Designing a minibinder for a DUF3368 domain-containing protein

The target is a DUF3368 domain-containing protein from Gammaproteobacteria, or possibly one domain of it. The site is mostly helical and mixes nonpolar side chains with charged and polar ones.

Target sequence: MKLLLIPVPFYILINEINNLRVLTLFEQIKLPDLVADELEGYNLNANELNITANVVICPIDHEQSLNIRQKLGQPLIHLTDAAVFILAQNANFSLPVLTDDLALRRQLEARDTLVIGSIGLLIRAYHQQLIDKTDIKSAIDSLFNESSLHLSQAFRLYVQQLLNELNLNF

Starting binder, 63 residues: MSDEELYELEYRIMKPHLDKLAEQEGIEFTEEEFRRVFARHPLGNLDPESLVRKIKKIKAARQ

The predicted pose of the binder on its target:
């Protein structure tokens, strides 16, 4: 499966659990160059990512990103999210996108794009034995306590019940 | 656990949450509509609010 984007906060989370093997769920990962530049600010460069996964950095015009952010009528969308949307648009919305940003998710889903959240990705990685029980419990606990990540009550309850059934209570 | 077993577990747990959100949104859907939207995917569609939006879109398209 090809994936267009992984948001910078998710890379930080994976790096904290020191398990970039989660990225091997995908045959190829496409990143806007702006996202790759931000990752270097967190000491996650393309060479390090490409040891573990097939990562392709895609140049996205900066002015085009500024313009699409304005066009979408949501000027609070981060510039990196706008670059992701352009990359998705260049693929004719045919590739799944990983994002936890609600504004970007709504724009992509309006165009019939499959959007994947960080928690859904972690559960699949655990199911495929790419991360162990300790790693997934720590990662999901961190996501639930992260004040900048807006998770609905329904989603939190669903995840809690799923974790209970998988014997992953925290 | 197989992929099929994980899908059925996710479906079974998700269904009540979707029913609550659908009631709040004033929509009804059939088991067939729900399973079509909750189609199996390697990474799963684990967001109940996203699934409800997809159902609304399907219903709007049937006008």
């Amino acid at each position: 499966m090809k994936l267009l984007l992984i948001p910078v906060p998710f890379y930080i989370l994976i790096n904290e659990i020191n398990n970039l093997r989660v990225l091997t769920l995908f045959e190829q990962i496409k990143l806007p160059d702006l996202v790759a530049d931000e990752l270097e600010g967190y000491n996650l460069n393309a060479n390090e990512l490409n040891i573990t996964a097939n990562v392709v950095i895609c140049p996205i015009d900066h002015e085009q990103s500024l313009n699409i952010r304005q066009k979408l009528g949501q000027p609070l969308i981060h510039l990196t999210d706008a670059a992701v949307f352009i990359l998705a648009q260049n693929a004719n919305f045919s590739l799944p996108v990983l994002t936890d940003d609600l504004a970007l998710r709504r724009q992509l889903e309006a165009r019939d794009t499959l959007v994947i959240g960080s928690i859904g990705l972690l559960i699949r990685a655990y199911h495929q034995q790419l991360i162990d029980k300790t790693d997934i419990k720590s990662a999901i606990d961190s996501l639930f306590n992260e004040s900048s990540l807006h998770l609905s009550q329904a989603f939190r309850l669903y995840v809690q019940q799923l974790l209970n059934e998988l014997n992953l209570n925290f | 656990m197989s992929d099929e077993e994980l899908y059925e577990l996710e479906y079974r747990i998700m269904k009540p949450h979707l029913d609550k959100l659908a009631e709040q949104e004033g929509i009804e859907f059939t088991e067939e509509e729900f399973r079509r939207v909750f189609a199996r995917h390697p990474l799963g569609n684990l967001d109940p609010e996203s699934l409800v939006r997809k159902i609304k879109k399907i219903k709007a398209a049937r006008q």

All structures and binding effects here are model predictions, and experiments might show something different. Each design is made from the best one so far, the working design, and compared with it. Mutations are always in the binder, and the partners they touch are always in the target.

1. Binder M14, in helix 1, packs against the target's Y158. What happens with M14N? Prediction: The mutation greatly impairs binding, and the starting binder remains the working design. The model cannot place the variant reliably, so its contacts are unknown. A short, polar asparagine is probably a poor substitute for a flexible, nonpolar methionine against an aromatic ring.

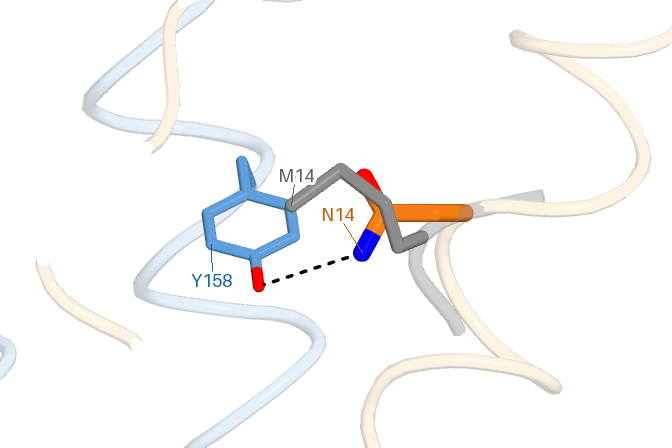
M14N beside target Y158, with the old side chain gray, the new one orange and target residues blue. Dashes in these pictures mark polar contacts in a single prediction; the text follows the consensus of the predictions, so the two can differ.

2. In the binder's loop, N45 grazes L114 and V115 while L46 rests on Y158; in helix 3, S50 hydrogen-bonds to E109. What do N45V, L46V and S50E do together? Prediction: They greatly improve binding, and all three enter the working design. V45 packs on G120, F155 and Y158, while V46 makes only glancing contact. E50 packs on L102 and forms a salt bridge with R106, although it lies near the like-charged E109. Elsewhere, binder D47 trades its salt bridge with R105 for a hydrogen bond to S152, and binder R53 and K57 lose their salt bridges. New nonpolar packing and the R106 pairing may outweigh those losses, but no single mutation can take the credit.

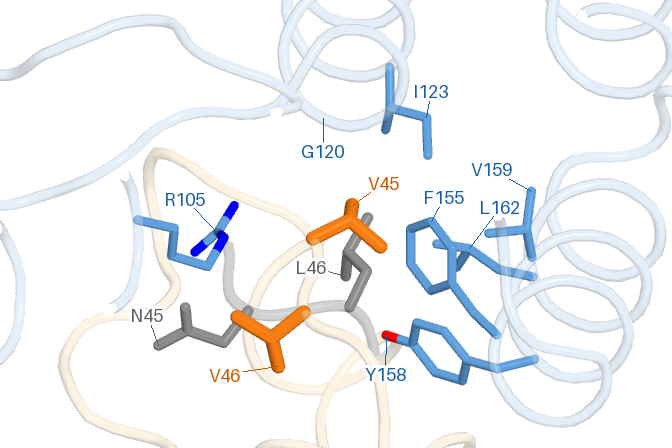
N45V and L46V near target G120, F155 and Y158, with the old binder laid onto the new pose.

3. Binder I13, in helix 1, sits against Y158, Q161, L162 and E165. How does I13W fare? Prediction: Binding is severely impaired, and the mutation is dropped. No dependable picture of the complex emerges. Isoleucine is already closely surrounded, so the much larger indole ring probably cannot fit without pushing the helices apart.

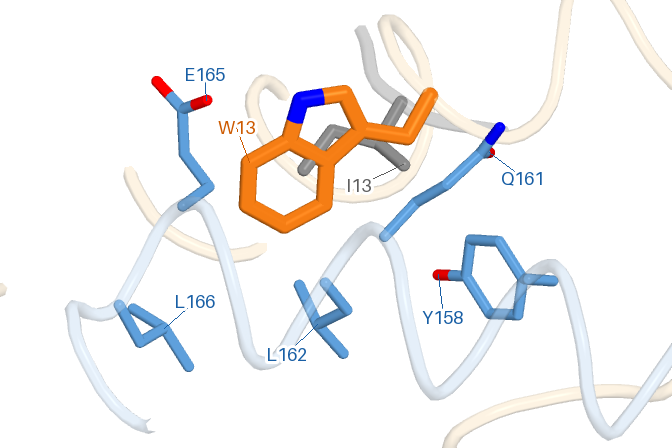
I13W with target Y158, Q161, L162, E165 and L166.

4. Binder D47, in the loop, hydrogen-bonds to S152 and packs on F155. In helix 3, P48 lies on A154 and F155, and R53 lies against the like-charged R106. What follows from D47V, P48W and R53Q? Prediction: The set impairs binding greatly and is discarded. The binder's placement becomes too uncertain to read contacts from. Valine cannot make aspartate's side-chain hydrogen bond, and tryptophan may crowd the space proline occupies, but these effects cannot be separated.

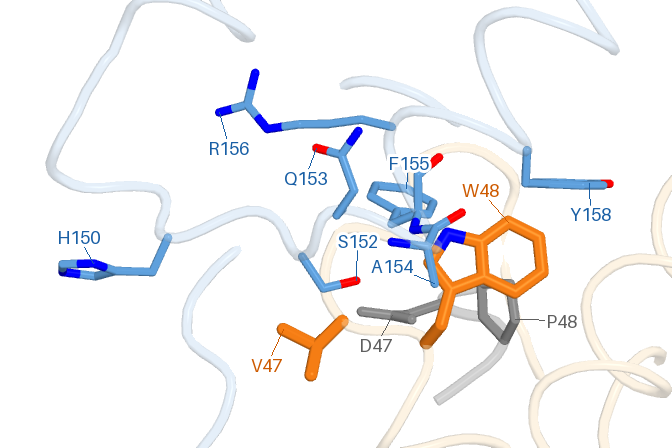
P48W and D47V near target S152, A154 and F155, with the variant laid onto the earlier design's pose.

5. Binder L43, in the loop, packs on I116. What is the effect of L43W? Prediction: It improves binding and joins the working design. W43 keeps I116, also packs on F26, G120, L121 and R124, and makes a backbone hydrogen bond to R124. The broad ring seems to fill a largely nonpolar hollow, where the missing side chain of target G120 leaves room.

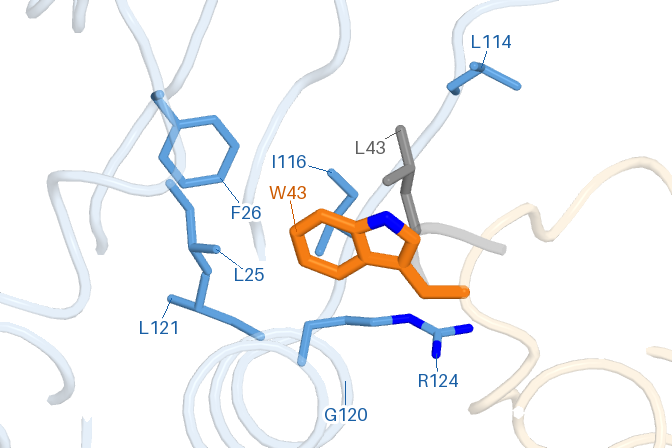
L43W with target F26, I116, G120, L121 and R124.

6. Near the binder's N-terminus, S2 brushes H127. In helix 3, P48 packs on A154 and F155, and E49 grazes S152 and A154. Where do S2I, P48E and E49M lead? Prediction: Binding is greatly impaired, so the working design stands. The binder shifts on the target. E48 makes a backbone hydrogen bond to S152 but lacks proline's packing, and neither I2 nor M49 finds a lasting partner. Placing a charge where a compact ring covered nonpolar surface is a plausible cause, though it is not tested alone.

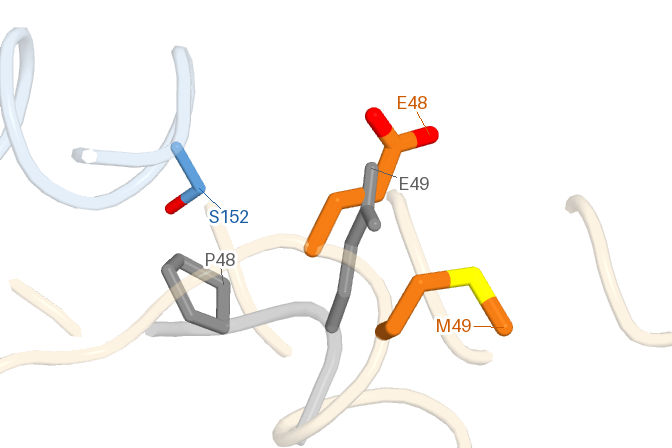
P48E and E49M near target S152, with the old binder laid onto the new pose.

7. Binder M14 still packs on Y158 in the working design, which now carries the mutations of designs 2 and 5. What does M14N do in this setting? Prediction: It again impairs binding greatly and is set aside, with no trustworthy arrangement of the complex. The same result in two backgrounds suggests that methionine matters, whether for covering Y158 or for supporting the binder's own fold.

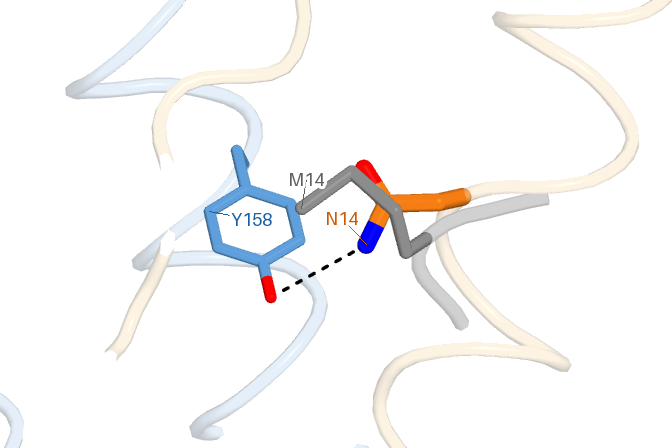
M14N next to target Y158.

8. Binder S2 makes only slight contact with H127. What comes of S2T? Prediction: Binding is essentially unchanged, and serine stays. T2 skims H127 just as lightly. The binder's neighboring M1 gains packing on L166 and loses a backbone hydrogen bond to H127. An extra methyl group at the edge of the interface appears to matter little.

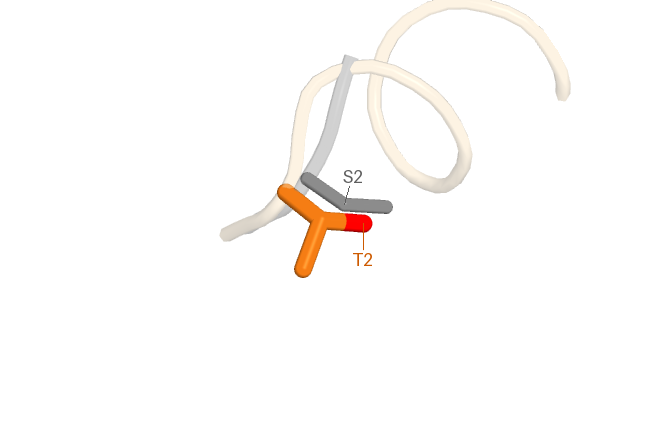
S2T, with no target residue close enough to be drawn.

9. At the same position, where serine brushes H127, what about the long, positively charged side chain introduced by S2R? Prediction: This leaves binding about the same and is not adopted. R2 also just grazes H127 and gains no salt bridge. The position probably faces mostly solvent, which would explain its tolerance of both threonine and arginine.

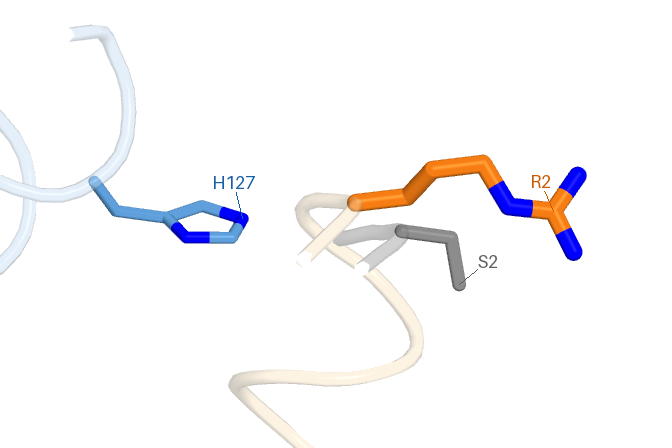
S2R near target H127.

10. In binder helix 1, D3 hydrogen-bonds to H127, and H17 packs on L157 and Y158 while hydrogen-bonding to Q161. In the loop, V46 lightly touches F155 and Y158. How do D3E, H17L and V46A perform? Prediction: Together they impair binding, and none is kept. E3 still touches H127 and L17 still packs on L157 and Y158, but both hydrogen bonds are gone. A46 makes only faint contact, and binder W43 loses L121. The missing polar bonds may explain the decline, though the blame cannot be divided.

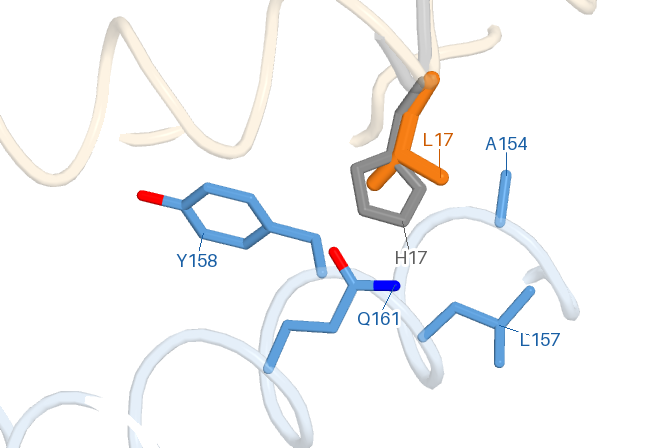
H17L with target A154, L157, Y158 and Q161.

11. Binder P16, in helix 1, has no consistent contact with the target. What does P16E bring? Prediction: The mutation improves binding and is carried into the working design. E16 hydrogen-bonds to Q161, which binder H17 also engages. Proline lacks the backbone NH that a regular helix needs, so replacing it may steady helix 1 as well as add a polar contact.

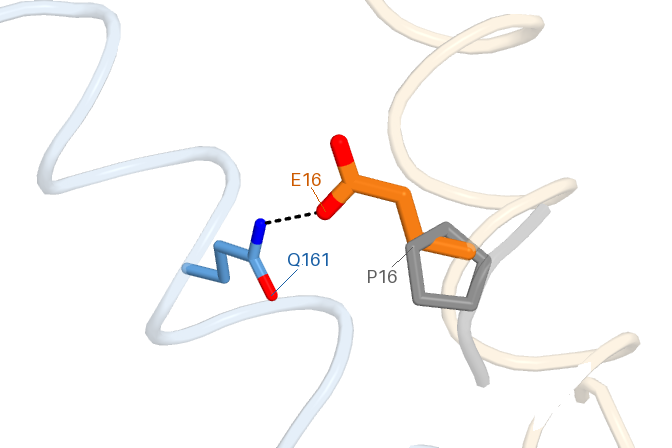
P16E beside target Q161.

12. Along binder helix 1, E10 forms a salt bridge with R124, makes a backbone hydrogen bond to Y158 and packs on L162. R12 pairs with E165, and I13 packs on Y158, Q161, L162 and E165. What results from E10W, R12H and I13K? Prediction: Binding is greatly impaired, and the working design is retained. W10 packs on I123 and L162 but cannot pair with R124, and H12 loses steady contact. K13 takes over the salt bridge to E165, yet brings a charge alongside Y158 and L162. Disturbing well-matched charges and a nonpolar contact at once probably costs more than the new contacts return.

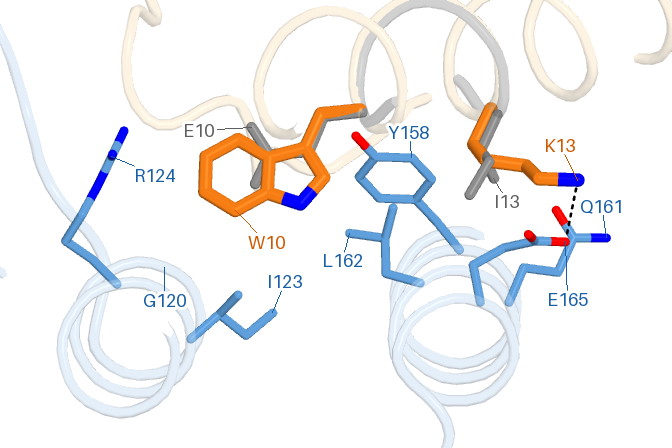
I13K and E10W with target I123, R124, Y158, L162 and E165.

13. Binder W43 packs on F26, I116, G120, L121 and R124. With E16 now present, what does the reversal W43L do? Prediction: It impairs binding, so tryptophan stays. L43 touches F26, I116 and R124 but does not reach G120 or L121. As in design 5, fuller occupation of this hollow is the likely advantage of the larger ring.

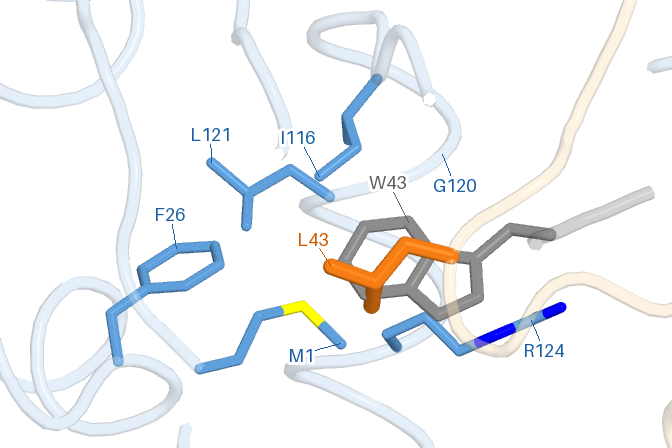
W43L with target F26, I116, G120, L121 and R124.

14. Binder I13 contacts Y158, Q161, L162 and E165. How does I13V, one carbon smaller, compare? Prediction: Binding hardly changes, and isoleucine is retained. V13 gives up E165 but keeps the other partners. Set beside design 3, this suggests that a compact, branched, nonpolar side chain is enough here, while much greater bulk does not fit.

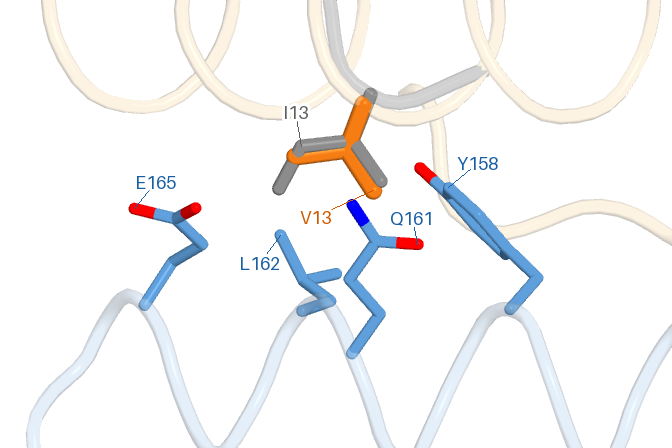
I13V with target Y158, Q161, L162 and E165.

15. Binder R53, in helix 3, packs against R106, bringing two positive charges close. What is the outcome of R53M? Prediction: There is no appreciable change in binding, and arginine remains. M53 removes the like-charge pairing but scarcely touches R106. Relief from repulsion may be offset by lost packing, or this contact may simply count for little.

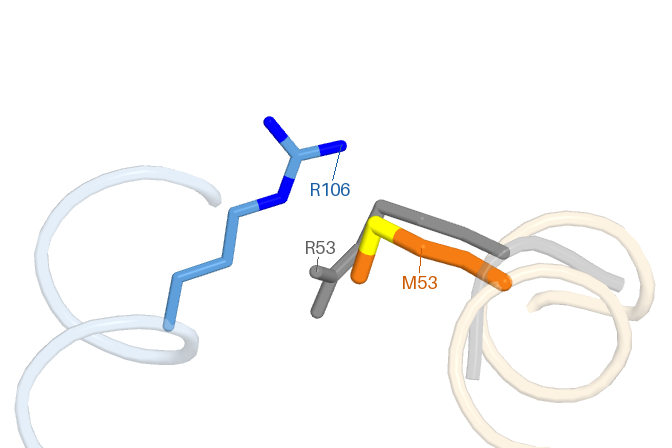
R53M near target R106.

16. Binder L9, in helix 1, packs on L162, E165 and L166; W43 lies among F26, I116, G120, L121 and R124; and R53 sits against R106. What do L9R, W43K and R53K do? Prediction: The combination greatly impairs binding and is rejected. R9 hydrogen-bonds to the backbone of E165 but loses leucine's packing. K43 contacts only R124, and K53 stays near the like-charged R106. Swapping nonpolar anchors for charges is the likely problem, although the individual costs are unknown.

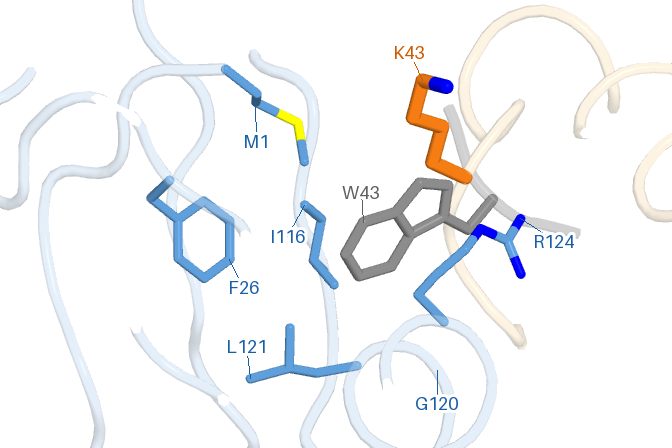
W43K with target F26, I116, G120, L121 and R124.

The best overall is design 11, which carries P16E, L43W, N45V, L46V and S50E. It is predicted to bind far better than the starting binder, and its interface is modelled with confidence.

Final sequence: MSDEELYELEYRIMKEHLDKLAEQEGIEFTEEEFRRVFARHPWGVVDPEELVRKIKKIKAARQ

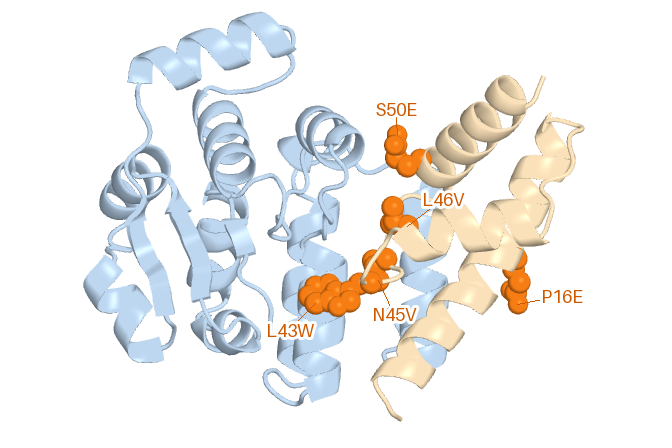
The final complex, with the target pale blue, the binder pale orange and side chains that differ from the start as orange spheres.

What does this target want from a binder? The predictions favor nonpolar packing from both helix 1 and the loop. In helix 1, that means methionine at 14 against target Y158, and isoleucine or valine at 13 against Y158 and L162. In the loop, it means tryptophan rather than leucine at 43, in the hollow lined by target F26, I116, G120, L121 and R124. Binder L9, V45 and P48 extend this packing, though their support comes only from combined mutations.

Around these anchors, the predictions favor matched polar partners. Glutamate at binder position 16, facing target Q161, has the clearest evidence. The binder-to-target pairs D3 with H127, E10 with R124, R12 with E165, H17 with Q161, D47 with S152 and E50 with R106 also look worth keeping, but none is tested alone. Binder positions 2 and 53 tolerate the single substitutions tried. The predictions argue against tryptophan at 13, asparagine at 14 and proline at 16, and, less directly, against charged side chains at 9, 13, 43 and 48.